# An antibody Fv against a Lactobacillus acyl carrier protein

The target, acyl carrier protein from Lactobacillus (residues unprefixed): MKDKLIEILKENLEIDDDTLRTINSKTILFGPLTETGFDSIDAMAYIAGLRREFNIPNDQNITLDNIISIEATTNWLKEKKYAI

The starting Fv (heavy chain H: and light chain L:, each numbered sequentially): VH: EVQLVESGGGLVQPGGSLRLSCAASGFTFSRNMIHWVRQAPGKGLEWVASISLKYGITYYADSVKGRFTISADTSKNTAYLQMNSLRAEDTAVYYCARSQSFYFLYWGQGTLVTVSS VL: DIQMTQSPSSLSASVGDRVTITCRASQRVYDLNVFAWYQQKPGKAPKLLIYSATNLQSGVPSRFSGSRSGTDFTLTISSLQPEDFATYYCQQYDFTGYYTFGQGTKVEIK

The predicted pose of the binder on its target:
Amino acid sequence: MKDKLIEILKENLEIDDDTLRTINSKTILFGPLTETGFDSIDAMAYIAGLRREFNIPNDQNITLDNIISIEATTNWLKEKKYAI
Amino acid sequence: EVQLVESGGGLVQPGGSLRLSCAASGFTFSRNMIHWVRQAPGKGLEWVASISLKYGITYYADSVKGRFTISADTSKNTAYLQMNSLRAEDTAVYYCARSQSFYFLYWGQGTLVTVSS
Amino acid sequence: DIQMTQSPSSLSASVGDRVTITCRASQRVYDLNVFAWYQQKPGKAPKLLIYSATNLQSGVPSRFSGSRSGTDFTLTISSLQPEDFATYYCQQYDFTGYYTFGQGTKVEIK
Repeated sequence: MKDKLIEILKENLEIDDDTLRTINSKTILFGPLTETGFDSIDAMAYIAGLRREFNIPNDQNITLDNIISIEATTNWLKEKKYAI
Repeated sequence: EVQLVESGGGLVQPGGSLRLSCAASGFTFSRNMIHWVRQAPGKGLEWVASISLKYGITYYADSVKGRFTISADTSKNTAYLQMNSLRAEDTAVYYCARSQSFYFLYWGQGTLVTVSS
Repeated sequence: DIQMTQSPSSLSASVGDRVTITCRASQRVYDLNVFAWYQQKPGKAPKLLIYSATNLQSGVPSRFSGSRSGTDFTLTISSLQPEDFATYYCQQYDFTGYYTFGQGTKVEIK
């Protein structure tokens, strides 16, 4: 799951290699405490990538708490049954 | 240390034009979003425009769309707000702000624009 | 567009009072955690207090708190201090690139 979500970040966001290498499952991706410096357009791009990869309907809400880290995203995808 | 310094405010007649500048320092300018937020005297905050330098995308409030243009010069670490066809209701202090994700963490001191005959 | 309506528009309070400010979104939004509170003192730029509706920004005193119930967002100051007399604004982001502020709540000394 971690590697798949890292690929989604790589494919959908403009990320420098140094930032990408620092991302682990608990890295805070978004918000004022962000460790990556991702902006609101990065967040929209990540959400769009998640919807495509996991066939998430457009009317399914995805919140900041759901995507704040790879671990949070993984847990949310499993909870909603979008991933095994 | 993050700093944002606005300049270019002043008195202008209705229908006139003015260009505001926002000089930025203390962060990687080309990888950030910059915003203009205004405040009419005695009134509340109004978001005006945003630019993402990383993605080359701009956004405008409906109240200024077609009249204002946000831009940036990465070689000077400076964002601009070109304001055309100015109206009395455009009178405000104009703040430059940097967001972190969805939130305006860093603000300049503001520059006053007065649109009056 | 989503309208943000703050209440009250102004209030008078004494040092030590519990103060509550409410902001209501005009419609239900699916991504409601993108919501913030700002403090502004006269002649100064706004300062972020609360992000994601409930999270305290670094350096903000613990007497400030945020909460949410449906489309209603609340800022509470548990025991008002002299430095808290200011105007407070809510803000949301609509995930289409647009930001909206509430009209503000002025907190004055009684």

All structures and binding outcomes were computed, and none was measured.

## 1. H:Y59->I + H:L105->F

The predicted binding outlook for H:Y59->I + H:L105->F was strongly negative. Originally, H:Y59 lay against I41 and H:L105 against P32. The variant could not be placed reliably on the target. Losing one ring or adding the other may have spoiled a nonpolar fit. The starting design remained the running best.

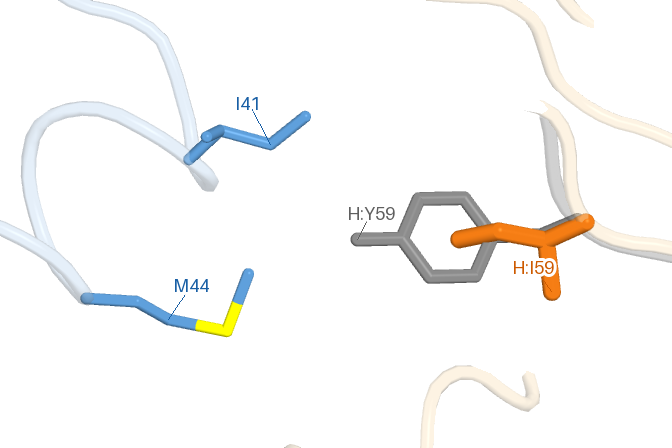
H:Y59->I near I41 and M44, overlaid on the earlier pose, with the old side chain gray, the new one orange and target residues blue. Only one of the repeated predictions is pictured each time, with dashes for its possible hydrogen bonds; the discussion ignores those that don't recur across predictions.

## 2. L:Q57->H + L:Y99->W

With L:Q57->H + L:Y99->W applied, predicted binding was greatly enhanced. L:Q57 had only grazed P32, whereas histidine rested on L33, and tryptophan turned the marginal contact of L:Y99 with S40 into close packing. Elsewhere, H:F102 gained F30 and L:V34 gained L64, while H:K54 lost its hydrogen bond to the E14 backbone and H:Q100 left T34. The new rings plausibly covered the surface more fully, though neither was tested alone. This variant became the running best.

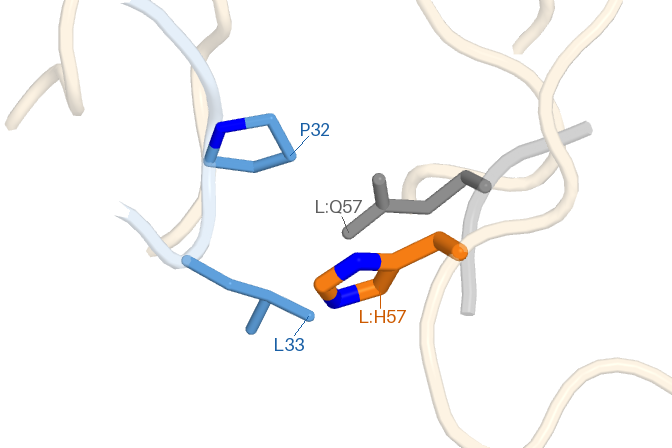
L:Q57->H beside P32 and L33.

## 3. L:Y30->K

The L:Y30->K variant was predicted to bind about as well as the running best. The tyrosine had merely brushed N61, and lysine found no lasting partner, so little seemed at stake. H:K54 regained its hydrogen bond to the E14 backbone, while L:N33 lost one to D65. The mutation was not kept.

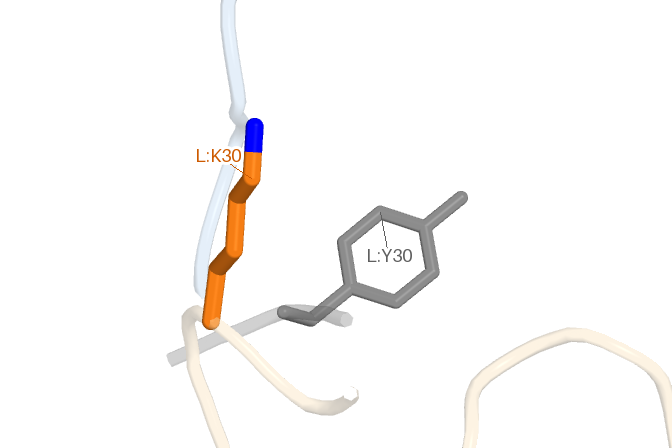
L:Y30->K, with the old binder overlaid on the new pose and no target residue close enough to draw.

## 4. H:Y55->L + L:D31->N

For H:Y55->L + L:D31->N, the computed outlook was far worse, and the pair was dropped. H:Y55 had nestled against E14, I41 and D42, hydrogen-bonding to D42 and the E14 backbone, while L:D31 had touched T63. No dependable pose emerged. Leucine lacks both the ring and the hydroxyl of tyrosine, a plausible cause, although removing the aspartate's charge may also have mattered.

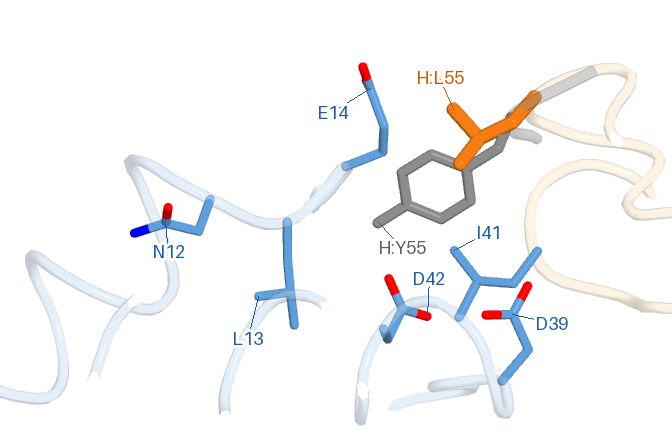
H:Y55->L overlaid on the earlier pose, near E14, I41 and D42.

## 5. H:I57->L + L:F95->V

With H:I57->L + L:F95->V applied, modelled binding was sharply reduced. H:I57 had skimmed I41, and its replacement met A45. L:F95 had covered A43, I47 and L64, whereas valine contacted I47, T63 and L64. The pose shifted, breaking the hydrogen bonds from H:S101 to the F38 backbone and from L:N33 to D65, and parting L:V34 from L64. Preserving hydrophobicity apparently did not compensate for altered shape, and neither mutation was kept.

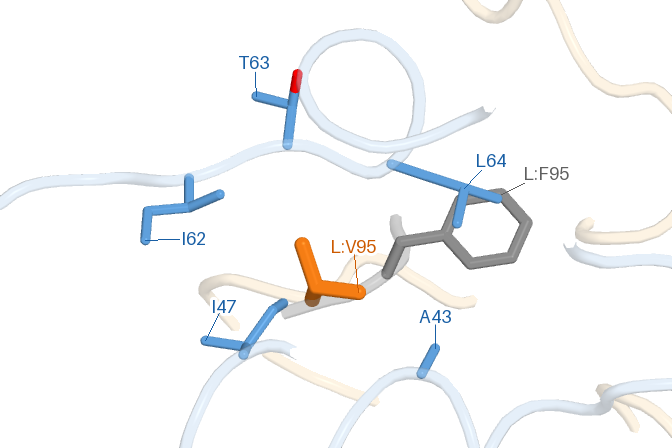
L:F95->V near A43, I47, T63 and L64, with the old binder overlaid on the new pose.

## 6. H:S101->P + L:Y93->R

The H:S101->P + L:Y93->R variant was expected to bind far worse and was discarded. H:S101 had fitted against F30 and G31 and hydrogen-bonded to the backbone of G31 and F38, while L:Y93 had leaned on S40. The new arrangement was too uncertain to interpret. Proline has neither a hydroxyl nor a backbone NH to sustain such a network, and arginine may have brought an unpaired charge into the interface.

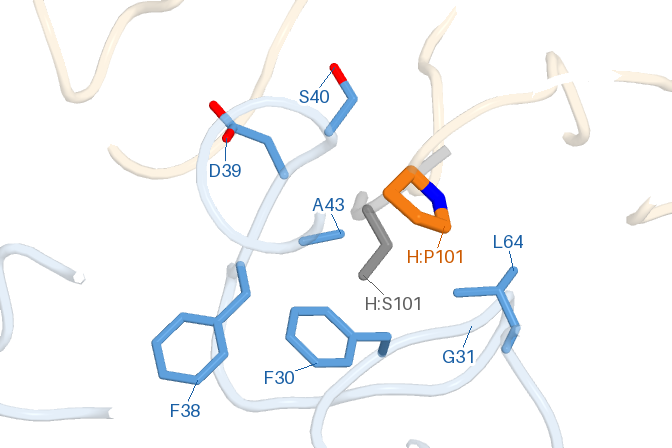
H:S101->P among F30, G31, F38 and S40.

## 7. L:V29->S

The predicted outlook for L:V29->S was positive, and this variant became the running best. Neither valine nor serine made persistent contact with the target. H:K54 recovered its bond to the E14 backbone and L:N33 lost its bond to D65, but the same exchange had brought no benefit in variant 3. The contacts therefore did not explain the gain; an effect on the shape of CDR-L1 was one possibility.

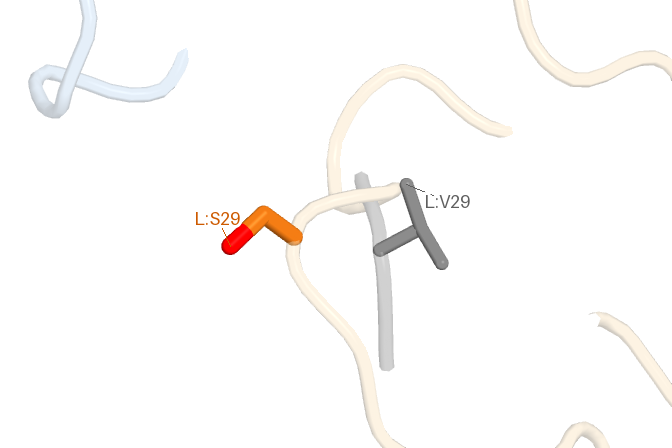
L:V29->S, with no target residue near enough to show.

## 8. L:Y30->K + L:F95->Y

With L:Y30->K + L:F95->Y applied, predicted binding was enhanced, and both were carried forward. L:Y30 had lacked a stable partner. The lysine lay against N58, hydrogen-bonded to that residue's backbone and bonded to N61 through its own, despite the like charge of nearby R51. L:F95 had covered A43 and I47, whereas tyrosine only grazed M44.

Meanwhile, L:D31 gained contact with I47, a salt bridge with R51 and a hydrogen bond to the I62 backbone. Since the lysine alone had been neutral in variant 3, this closer engagement of CDR-L1 may have depended on L:S29, L:Y95 or both.

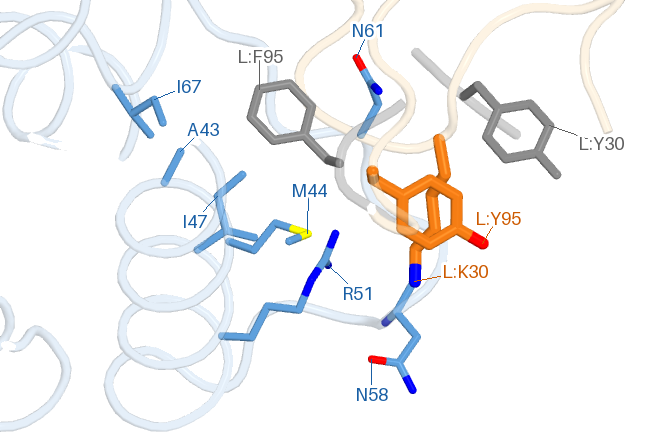
L:Y30->K + L:F95->Y with M44, I47, R51, N58 and N61.

## 9. L:N33->V + L:F35->Y

The L:N33->V + L:F35->Y variant was modelled as binding about the same and was not retained. Neither position engaged the target consistently, before or after. Nearby L:L32 traded a backbone hydrogen bond with L64 for packing against that residue, perhaps an even exchange.

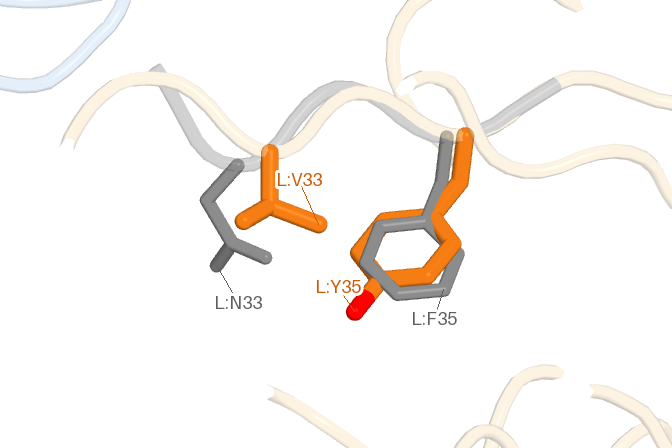
L:N33->V + L:F35->Y, with no target residue within drawing range.

## 10. H:Y103->N + L:V34->Y

The computed outlook for H:Y103->N + L:V34->Y was strongly negative, leaving the running best unchanged. H:Y103 had lain over G31 and P32, and L:V34 against L64. The variant yielded no trustworthy pose. Aromatic rings pair well with proline, so asparagine probably gave up useful surface, while tyrosine may have been too bulky beside L64.

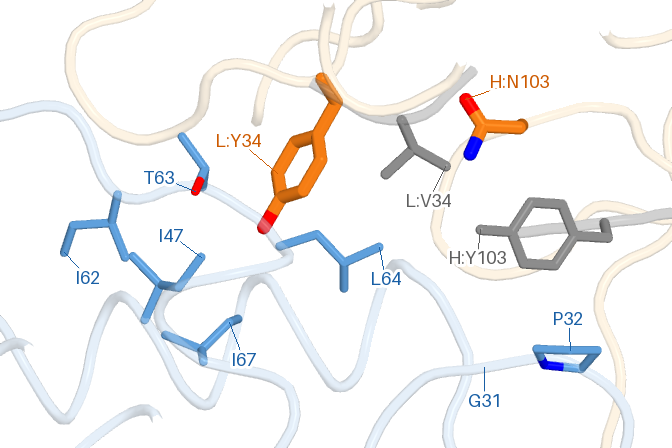
H:Y103->N + L:V34->Y with G31, P32, I47 and L64.

## 11. H:M33->I + L:T96->S

With H:M33->I + L:T96->S applied, expected binding was greatly reduced, and the pair was rejected. Isoleucine contacted D39 and I41, as H:M33 had, and neither L:T96 nor serine held a target contact. L:Y95 gained I47, but H:R31 and L:K30 lost their hydrogen bonds to the backbone of E14 and N58, respectively. Replacing flexible methionine with a branched residue may have disturbed the fit, though the local contacts did not explain so large a loss.

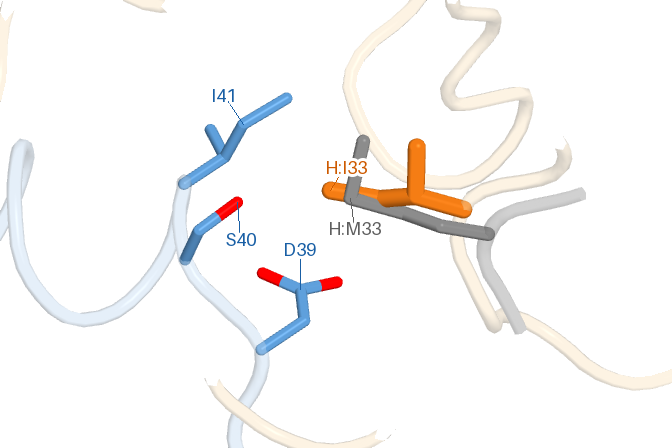
H:M33->I beside D39, S40 and I41.

## 12. H:Y103->H + L:D31->R

The H:Y103->H + L:D31->R variant was predicted to bind far worse and was set aside. H:Y103 had covered G31 and P32, while L:D31 had touched I47, bonded to the I62 backbone and paired with R51. The variant's placement was unresolved. Charge reversal presumably turned attraction to R51 into repulsion, and the smaller histidine may have covered P32 less well.

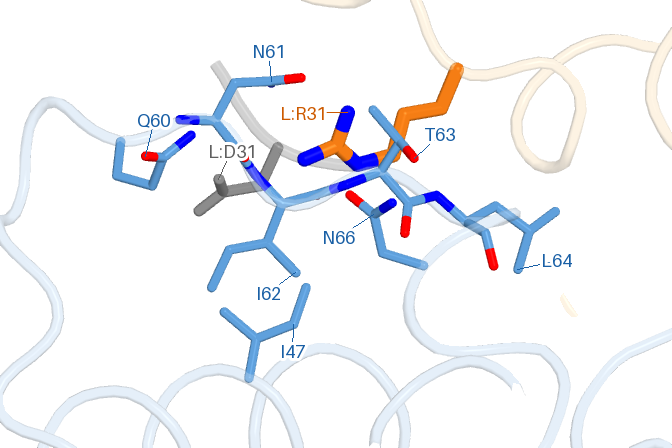
L:D31->R overlaid on the earlier pose, near I47, N61, I62 and T63.

## 13. H:I34->M + L:H57->F

For H:I34->M + L:H57->F, the predicted outlook was neutral, and the running best stood. H:I34 had no sustained target contact, nor did methionine. Phenylalanine rested on P32 and L33 just as L:H57 had, suggesting that a flat ring mattered more there than histidine's polarity.

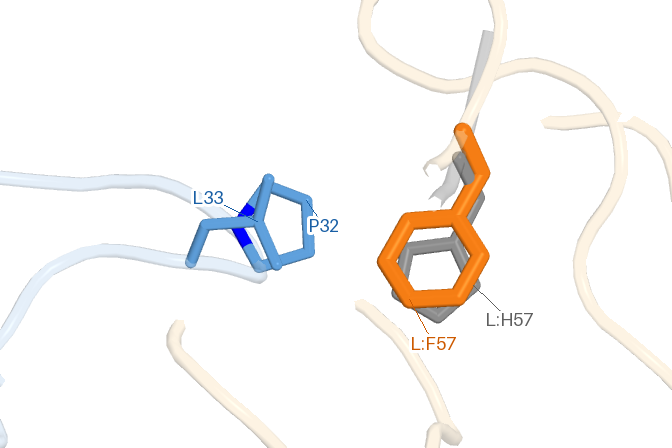
L:H57->F beside P32 and L33.

## 14. L:S58->Q + L:G97->K

With L:S58->Q + L:G97->K applied, computed binding was roughly maintained. Glutamine settled against L33, which L:S58 had only brushed, while lysine gave up the faint contact of L:G97 with M44. H:S101 lost its backbone hydrogen bond with S40, and L:K30 no longer sat close to R51. Gains and losses may have cancelled, and neither mutation was kept.

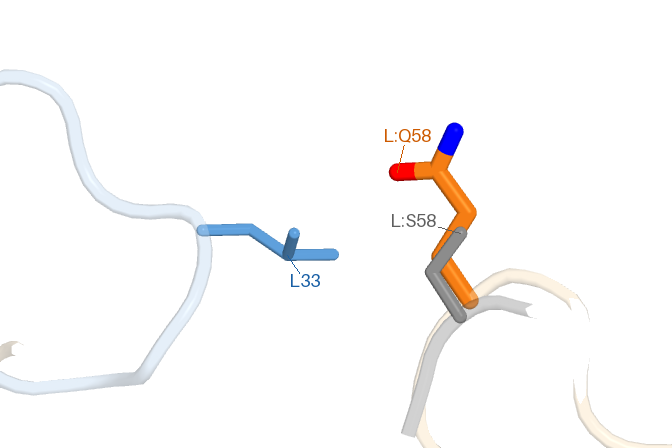
L:S58->Q beside L33.

## 15. H:S101->T + H:F102->E

The H:S101->T + H:F102->E variant was expected to bind far worse and was dropped. H:S101 had hydrogen-bonded to the backbone of G31, F38 and S40, and H:F102 had sat among F30, S40, A43 and L64. No reliable complex was obtained. Burying glutamate in that largely nonpolar site would probably be costly, and threonine's extra methyl group may have crowded the target's backbone.

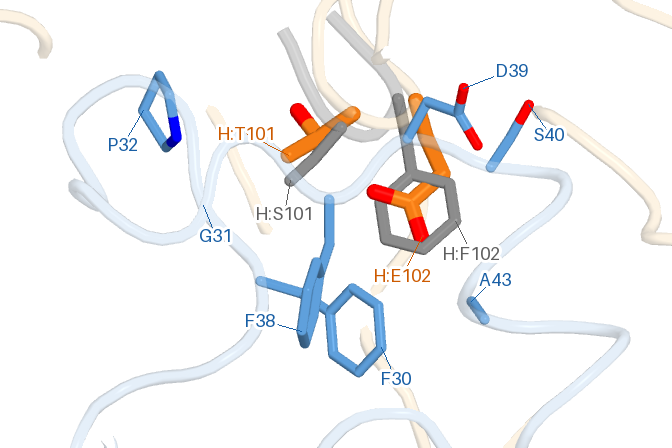
H:S101->T + H:F102->E overlaid on the earlier pose, near F30, G31, F38, S40 and A43.

## The final design and what the target favored

The best design overall was variant 8: VH: EVQLVESGGGLVQPGGSLRLSCAASGFTFSRNMIHWVRQAPGKGLEWVASISLKYGITYYADSVKGRFTISADTSKNTAYLQMNSLRAEDTAVYYCARSQSFYFLYWGQGTLVTVSS VL: DIQMTQSPSSLSASVGDRVTITCRASQRSKDLNVFAWYQQKPGKAPKLLIYSATNLHSGVPSRFSGSRSGTDFTLTISSLQPEDFATYYCQQYDYTGYWTFGQGTKVEIK

It carried L:V29->S + L:Y30->K + L:Q57->H + L:F95->Y + L:Y99->W with an unchanged heavy chain. Its interface was modelled with confidence, and its predicted binding was far better than that of the starting design.

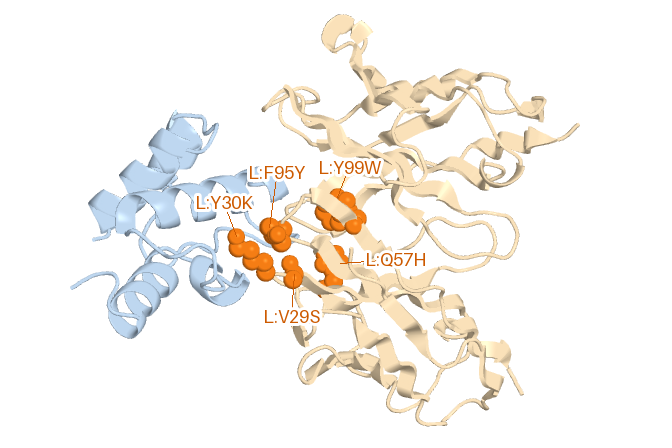
The final complex, with the target pale blue, the binder pale orange and side chains that differ from the start as orange spheres.

The predictions favored rings against the target's P32 and L33 loop, supplied by H:Y103, L:Y51 and either L:H57 or L:F57. They also favored a small hydrogen-bonding residue at H:S101, a nonpolar ring at H:F102, and aromatic L:Y93 and L:W99 against S40. Around I41, the preferred arrangement combined packing from H:M33, H:I57 and H:Y59 with polar bonds from H:R31, H:K54 and H:Y55 to the E14 backbone or D42. In CDR-L1, it paired acidic L:D31 with R51, set compact L:V34 against L64, and hydrogen-bonded L:K30 and L:L32 along the stretch from N58 to L64.

The predictions disfavored shrinking the contacting aromatics, adding charge at H:F102 or L:Y93, reversing the charge of L:D31, placing proline at H:S101 and reshaping the aliphatic residues beside I41 or L64. Each of these cautions came from paired mutations, so the share owed to any one position remained an inference.